A methionine on a strand of the target, a DUF211 domain-containing protein from Thermoprotei, marks the binding site. With a nearby leucine and valine it forms a nonpolar patch, bordered by acidic side chains.

Target sequence: MGIKKIVLDVLKMLKGPTIIDVARRLLEIDGIKSVNIKVNEIDVETLTLTITIEGTDIDFNTIKNVIEDLGGVIHSVDEVTATKE

The starting design is a helical minibinder of 93 residues: NRRVLRQIYADIERLSPYAREISRRVVERLLAENGGRPDRRAFQQAKVLLAYAMRQGVKALKRAGASPAEVRAAEDDVRHTVTVFQRAVDLLQ

Folding the sequences together gives this model.
Amino acid sequence: MGIKKIVLDVLKMLKGPTIIDVARRLLEIDGIKSVNIKVNEIDVETLTLTITIEGTDIDFNTIKNVIEDLGGVIHSVDEVTATKE
Amino acid sequence: NRRVLRQIYADIERLSPYAREISRRVVERLLAENGGRPDRRAFQQAKVLLAYAMRQGVKALKRAGASPAEVRAAEDDVRHTVTVFQRAVDLLQ
């Protein structure tokens, strides 16, 4: 029982850790099996990202902390899939 | 952290009147949410949010037909505000 998929809208400065860095750090979290990051909009100083995370019994607070440590801000949680299994 | 706060406010005072007012309100709110103490993570998040929100304002000015000078001033406000908040983040290490 737990969250198996979560889709996030994330704001990030262009400068700093790359989206590759973000994906690698998220993959280090227990229970995460895959991370997809799509850049939706590039502006003068910011990126808007869609981050799709799949796994078993995903811990949202751990994901939030990792993203915030890398200088990102979660703008919204756009999709969540939870299962009884 | 009084020394850091004095520097942050000094930096804010050098902004345009519009950017100054916005930045003061943001800093006041961040301090109120953290017992009067500056929090590095909160300032980092504010930097990102302000960059995004102020840039949306620049786009709105362009759509409304604002003069090139008005657009340029608004773009400068974004850059200068981001610089102020980045300095705050650096001081709060």
């Amino acid at each position: 029982m737990g969250i198996k998929k979560i889709v996030l809208d994330v704001l990030k400065m262009l400068k700093g850790p790359t989206i590759i860095d973000v994906a690698r750090r998220l993959l280090e979290i227990d229970g995460i099996k895959s991370v997809n990051i799509k850049v939706n909009e590039i502006d003068v100083e910011t990126l808007t990202l869609t981050i799709t995370i799949e796994g078993t019994d995903i811990d949202f607070n751990t994901i939030k902390n990792v993203i915030e440590d890398l200088g990102g801000v979660i703008h919204s949680v756009d999709e969540v899939t939870a299962t009884k299994e | 952290n009084r020394r850091v706060l004095r520097q942050i406010y000094a930096d804010i005072e050098r902004l345009s009147p519009y950017a100054r007012e916005i930045s003061r309100r943001v800093v006041e709110r961040l301090l109120a949410e953290n017992g009067g103490r500056p929090d590095r993570r909160a300032f980092q998040q504010a930097k990102v949010l302000l960059a995004y929100a102020m840039r949306q304002g620049v786009k709105a000015l362009k759509r409304a037909g604002a003069s090139p000078a008005e657009v340029r001033a608004a773009e400068d406000d974004v850059r200068h505000t981001v610089t102020v908040f980045q300095r705050a983040v650096d001081l709060l290490q």

Initially the binder engages through helix 3. Its Val48 rests against target Leu11, Lys12, Met13 and Val73. On one side, binder Arg41 forms salt bridges with target Glu68 and Asp69; on the other, binder Arg55 pairs with target Asp43, and binder Lys59 with target Glu41 and Asp43. All structures and effects described here come from comparing computed models, not from measurement.

## Variant 1: V48L

V48L leaves predicted affinity essentially unchanged. The longer leucine keeps the valine's contacts and also reaches target Gly72. Elsewhere, binder Tyr52 gains target His75, while binder Ala51 and Lys59 lose target Met13 and Asp43, respectively. These gains and losses may cancel. The starting design remains the current lead.

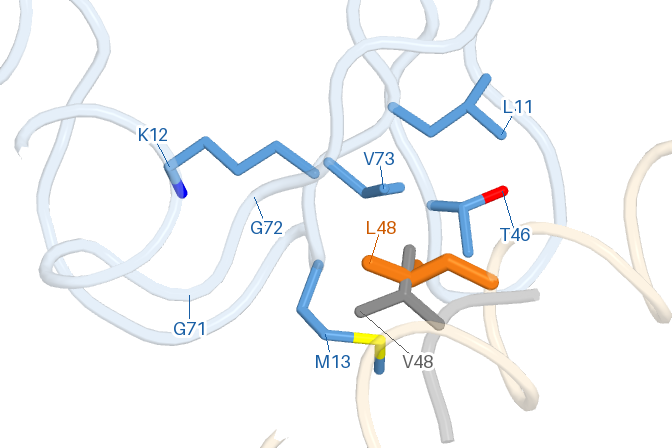
V48L beside target Leu11, Met13 and Val73, with the old side chain gray, the new one orange and target residues blue. These views use one predicted model apiece and draw its polar contacts as dashes; the text goes by what most predictions agree on, which may be fewer bonds.

## Variant 2: V48L+V78K+Q86R

With V48L+V78K+Q86R, predicted affinity rises. The binder shifts, and positions 78 and 86 on helix 4, previously without stable contacts, join the interface. Lys78 forms a salt bridge with target Asp43 and lies against target Val44, while Arg86 pairs with target Glu45. Binder Leu48 now reaches target Thr46 as well as Gly72.

Because V48L alone is neutral, the gain plausibly involves the new positive charges facing this acidic edge, although their separate effects and any cooperation with the leucine are unresolved. All three substitutions are carried forward.

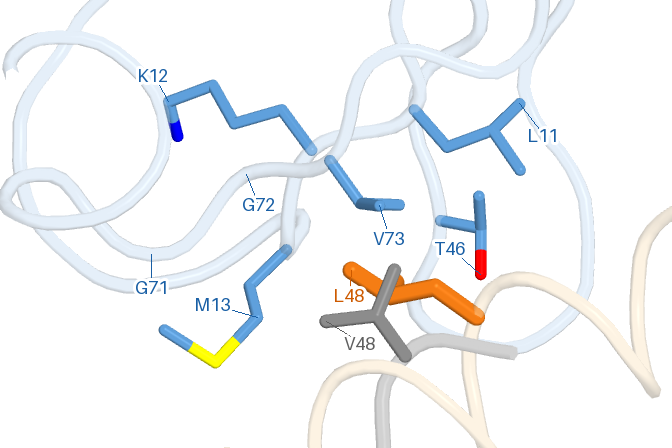
V48L in this variant, among target Leu11, Met13, Thr46, Gly72 and Val73.

## Variant 3: K47F

K47F is predicted to stabilize the complex. The lysine's salt bridge to target Glu45 gives way to an aromatic ring lying against target Met13 and Thr46. Binder Arg79 also gains target Val44, while binder Leu49 loses target Leu11. Methionine interacts well with aromatic rings, and covering it is probably worth more than the ion pair. Phe47 joins the current lead.

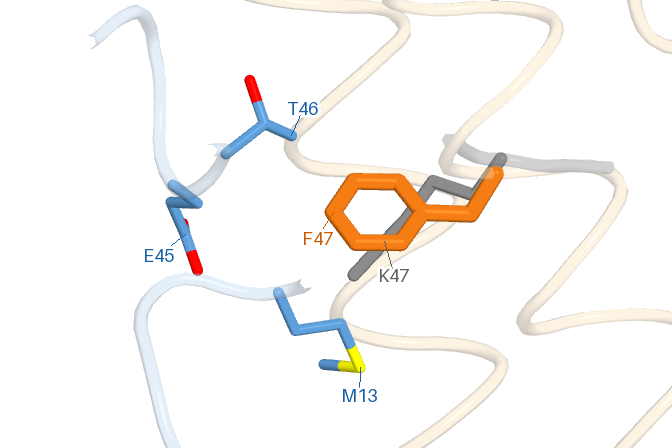
K47F with target Met13, Glu45 and Thr46.

## Variant 4: Q44E

Predicted affinity holds steady with Q44E. On helix 3, the glutamate retains the glutamine's contact with target Met13 but loses target Gly71, and binder Arg86 gains contact with target Lys15. The added charge finds no salt-bridge partner, which may be why it brings no benefit. It is not adopted.

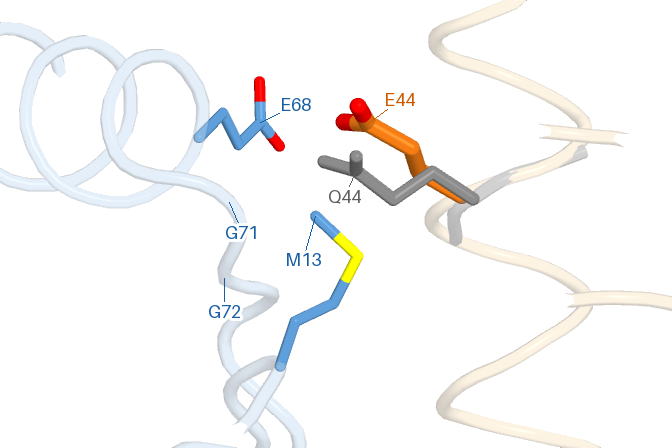
Q44E near target Met13, Glu68, Gly71 and Gly72.

## Variant 5: Q45R+R86P

Predicted affinity falls with Q45R+R86P. Binder Arg45 keeps the contact with target Val73 and adds a salt bridge to target Glu68. Binder Pro86, however, gives up the bridge to target Glu45 and only grazes that residue and Met13. Proline also tends to disrupt helices, making it the likelier cause, though it is not tested alone. The current lead stands.

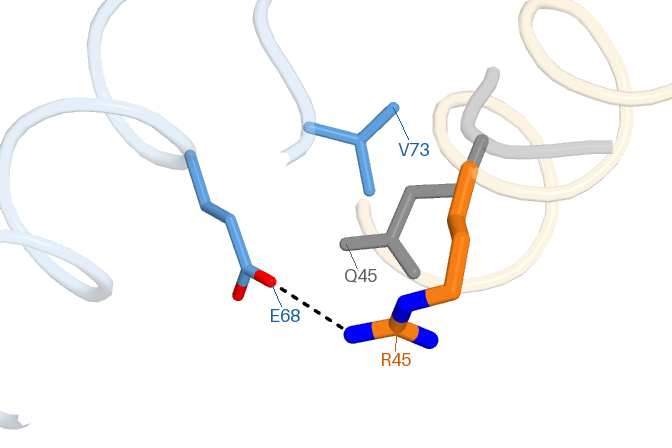
Q45R with target Glu68 and Val73.

## Variant 6: Y52D+V84F

Y52D+V84F raises predicted affinity. On helix 3, Asp52 still touches target Leu11 but lacks the tyrosine's packing against target His75. Position 84 on helix 4 has no persistent target contact as either valine or phenylalanine, and binder Phe47 gains target Glu45. These contacts do not readily explain the improvement, and neither substitution can be credited alone. Both are retained.

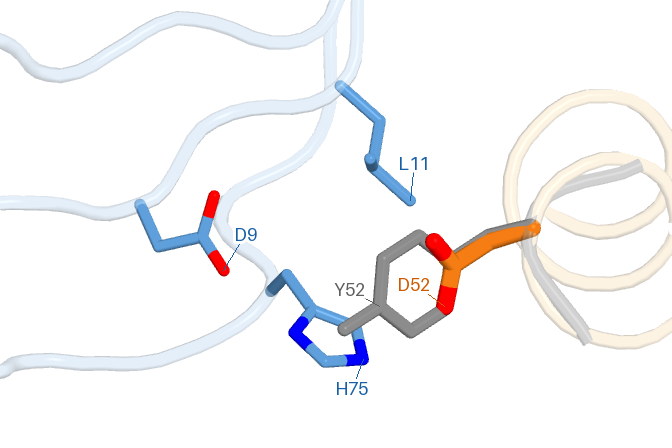
Y52D near target Asp9, Leu11 and His75.

## Variant 7: V89D

V89D is predicted to make the complex more stable. This helix 4 position touches target Met13 both before and after, but its neighbor, binder Asp90, gains a salt bridge to target Lys15. Meanwhile, binder Gln44 loses target Gly71 and a hydrogen bond to the Glu68 backbone, and binder Phe47 loses target Glu45. The benefit may be indirect, arising from a small adjustment of helix 4 toward the target's lysine. This variant becomes the current lead.

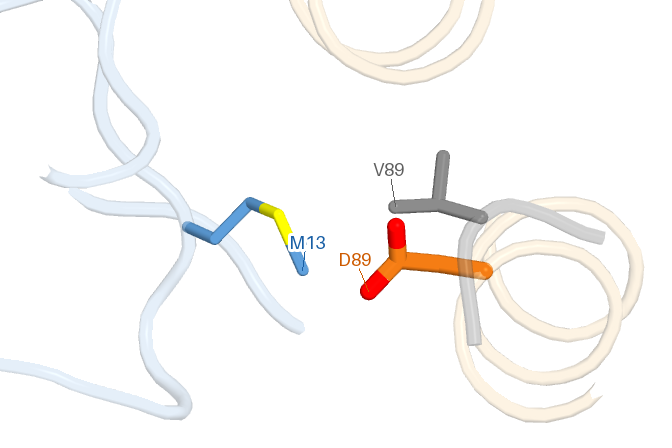
V89D beside target Met13.

## Variant 8: V82Y

With V82Y, predicted affinity falls sharply. The valine on helix 4 sits against target loop residues Val44 and Glu45; tyrosine keeps both and adds a hydrogen bond to target Asp43. However, binder Arg79 loses target Val44, and binder Gln45 loses its hydrogen bond to target Glu68. The ring may be too bulky for the helix to seat properly against the loop. Val82 stays.

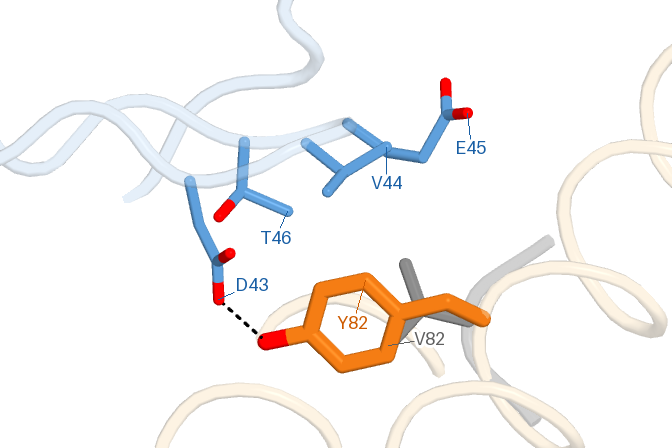
V82Y with target Asp43, Val44, Glu45 and Thr46.

## Variant 9: L49W+D89R

L49W+D89R is predicted to destabilize the complex. Binder Trp49 contacts target His75 in place of Val73, while binder Arg89 still touches target Met13. The bridge from binder Asp90 to target Lys15 disappears, as do the contacts of binder Leu48 with target Thr46 and binder Val82 with target Glu45. The larger ring, the charge reversal or both could be responsible. Neither is kept.

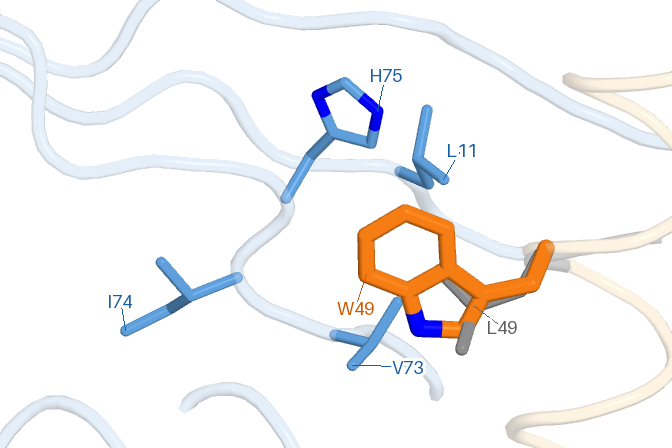
L49W among target Leu11, Val73, Ile74 and His75.

## Variant 10: F47K+K59N

F47K+K59N greatly lowers predicted affinity. In the current lead, Phe47 covers target Met13 and Thr46, and Lys59 pairs with target Glu41. The variant cannot be placed reliably on the target, so its contacts are unknown. Removing nonpolar cover and a complementary charge together is a plausible cause, and the pair is discarded.

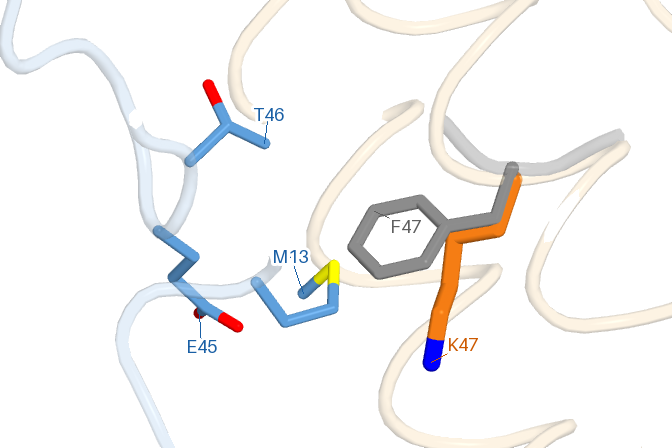
F47K with target Met13, Glu45 and Thr46.

## Variant 11: L48I

Predicted affinity falls steeply with L48I. Isoleucine preserves most of the leucine's contacts, but both it and binder Phe47 lose target Thr46, and binder Arg55 loses its bridge to target Glu41. Since the two side chains are isomers, shape is the likely issue: branching next to the backbone may alter how helix 3 rests on the patch. Leu48 is retained.

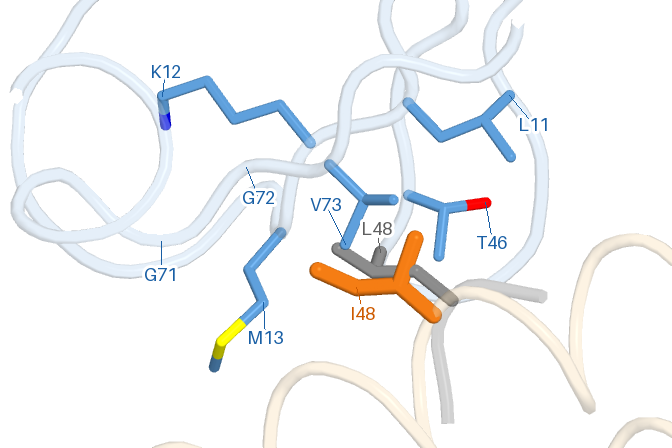
L48I among target Leu11, Met13, Thr46 and Val73.

## Variant 12: L48A

L48A is predicted to destabilize the complex severely. The leucine spans target Leu11, Lys12, Met13, Thr46, Gly72 and Val73, whereas the alanine variant has no dependable binding arrangement. A methyl group presumably leaves much of this central patch unfilled. The current lead is unchanged.

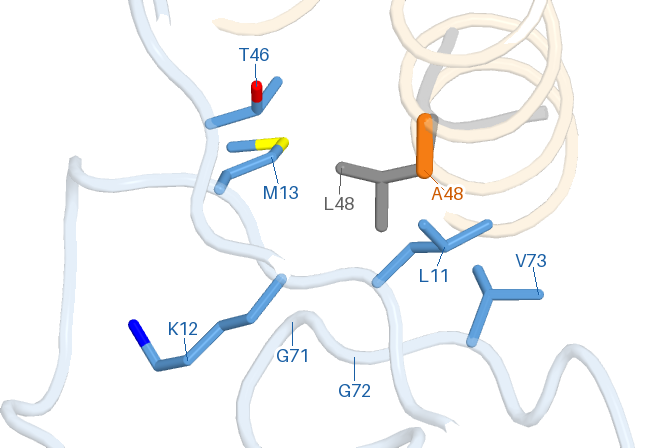
L48A with target Leu11, Lys12, Met13 and Val73.

## Variant 13: R41Y+D52N+V82M

A large fall in predicted affinity follows R41Y+D52N+V82M. Binder Tyr41 only brushes target Glu68, forfeiting the arginine's bridges to Glu68 and Asp69, and binder Gln45 loses its hydrogen bond to the same glutamate. Binder Asn52 touches target Leu11 and hydrogen-bonds to target His75, as Asp52 does in the current lead. Binder Met82 keeps target Val44 but loses Glu45. The lost charge pairing seems the likeliest cause, though it is not isolated. None of the three is adopted.

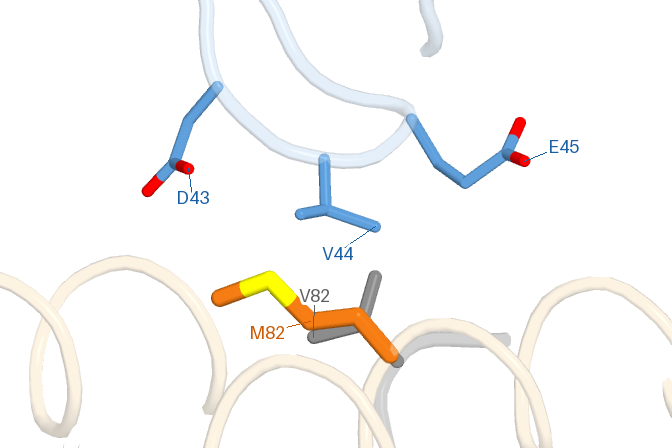
V82M beside target Asp43, Val44 and Glu45.

## Variant 14: R41N+R79W+D90R

R41N+R79W+D90R is predicted to destabilize the complex strongly. Binder Asn41 and Arg90 make no lasting target contacts, so the bridges from these positions to target Glu68, Asp69 and Lys15 are gone. Binder Trp79 touches target Val44, as the arginine does. Losing complementary charges on both helices probably contributes, but the individual costs cannot be separated. The variant is set aside.

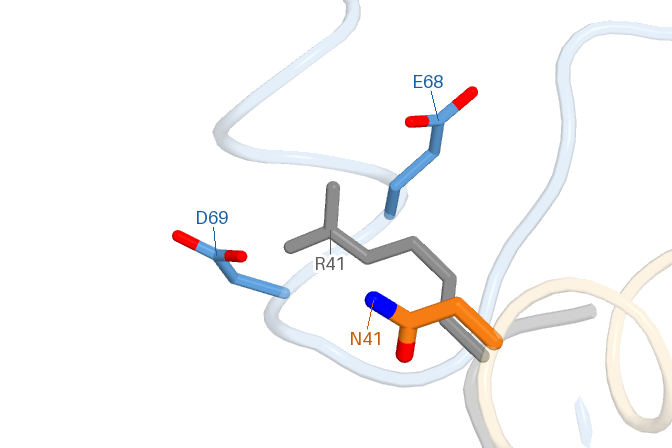
R41N near target Glu68 and Asp69.

## Variant 15: F47M+L48W

With F47M+L48W, predicted affinity falls far below that of the current lead. Binder Phe47 and Leu48 jointly cover target Met13 and Thr46, and replacing both leaves the binder's placement uncertain. Tryptophan may overfill the leucine's space, and flexible methionine may be a poor replacement for the ring. Neither is carried forward.

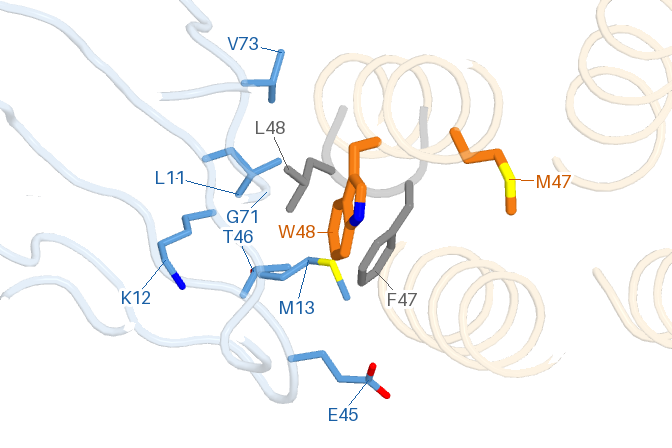
F47M+L48W among target Leu11, Met13, Glu45, Thr46 and Val73.

## Variant 16: Q45K

Q45K makes no appreciable difference to predicted affinity. Lysine exchanges the glutamine's hydrogen bond to target Glu68 for a salt bridge and keeps the contact with target Val73. It also approaches target Lys64, whose positive charge may offset the attraction. The current lead keeps Gln45.

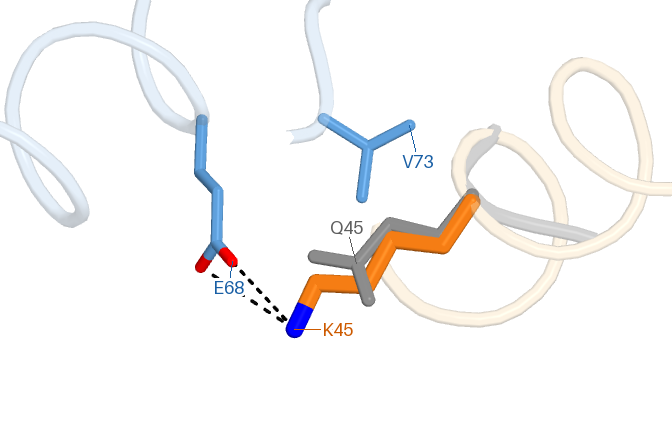
Q45K with target Glu68 and Val73.

## Variant 17: L48F

L48F causes a steep drop in predicted affinity. The ring contacts the leucine's partners except target Thr46. Farther along helix 3, Arg41 loses its packing against target Glu68 and its bridge to target Asp69, and binder Gln45 no longer hydrogen-bonds to that glutamate. Extra bulk at the center may thus displace the helix from the acidic border. The substitution is rejected.

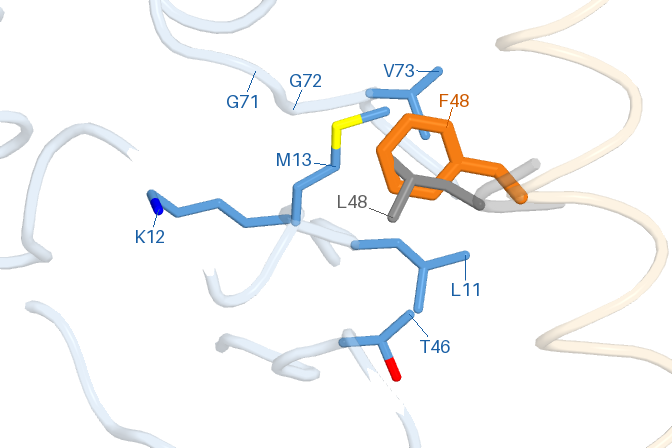
L48F beside target Leu11, Met13, Thr46 and Val73.

## Variant 18: L48H+D90A

The complex is predicted to be much less stable with L48H+D90A. No trustworthy binding geometry emerges, so only the old contacts offer an explanation. Histidine would bring a polar ring to the nonpolar patch, and alanine cannot form the aspartate's bridge to target Lys15. Either could contribute, and the current lead stands.

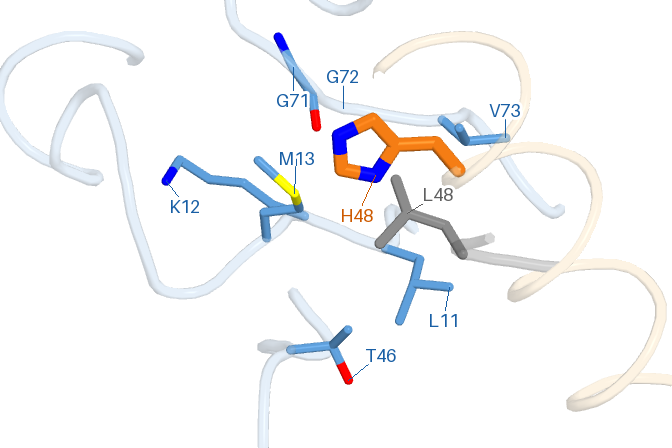
L48H among target Leu11, Met13, Gly72 and Val73.

## Variant 19: L48V+K78L+R86Q

Predicted affinity falls heavily with L48V+K78L+R86Q. Binder Val48 no longer reaches target Thr46 or Gly72. Binder Leu78 touches target Val44 instead of pairing with target Asp43, and binder Gln86 offers target Glu45 a hydrogen bond in place of a salt bridge. This roughly reverses variant 2, supporting the joint value of the leucine and the two positive charges without separating them. The variant is not kept.

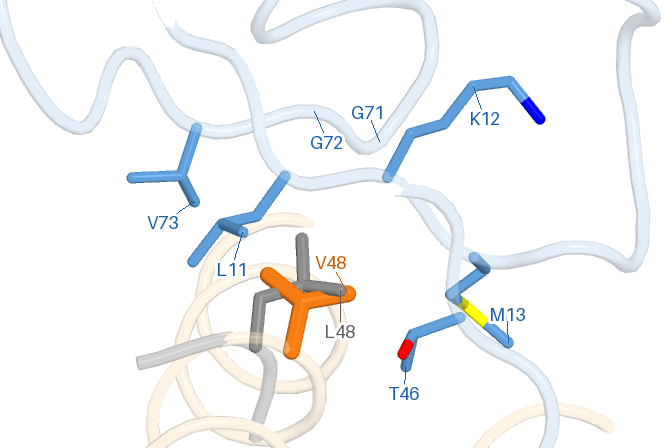
L48V with target Leu11, Met13, Thr46, Gly72 and Val73.

## The resulting design

The best design overall is variant 7, which carries K47F+V48L+Y52D+V78K+V84F+Q86R+V89D relative to the start. Its predicted affinity is far higher than the starting design's, and its interface is modelled with confidence.

Final sequence: NRRVLRQIYADIERLSPYAREISRRVVERLLAENGGRPDRRAFQQAFLLLADAMRQGVKALKRAGASPAEVRAAEDDKRHTVTFFRRADDLLQ

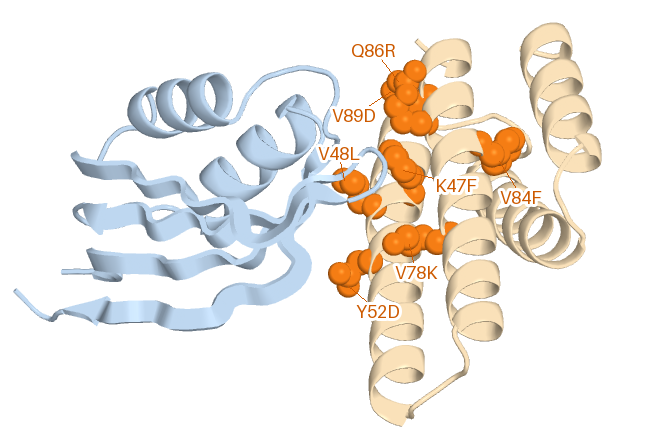
The final complex, with the target pale blue, the binder pale orange and side chains that differ from the start as orange spheres.

## What the target wants from a binder

The predictions favor a closely fitted nonpolar center on binder helix 3. Phenylalanine at position 47 covers target Met13 and Thr46, and leucine at 48 fills the patch around target Leu11, Met13 and Val73. Although leucine is no better than valine in the starting design, every replacement tried in the best design fares much worse. Isoleucine, alanine and phenylalanine each do so alone, suggesting that both size and shape matter.

Around this center, the models favor complementary charges: binder Arg41 for target Glu68 and Asp69; binder Arg55, Lys59 and Lys78 for the edge bearing target Glu41 and Asp43; binder Arg86 for target Glu45; and binder Asp90 for target Lys15. Aspartate is preferred to valine at binder position 89, perhaps indirectly, while binder Asp52 and Phe84 are supported only as a pair. Adding charge through Q44E or Q45K brings no predicted gain.

The predictions argue against tyrosine in place of the compact valine at binder position 82. Less directly, since the evidence comes from combined substitutions, they also disfavor proline at position 86 and removal of the salt bridges that surround the nonpolar center.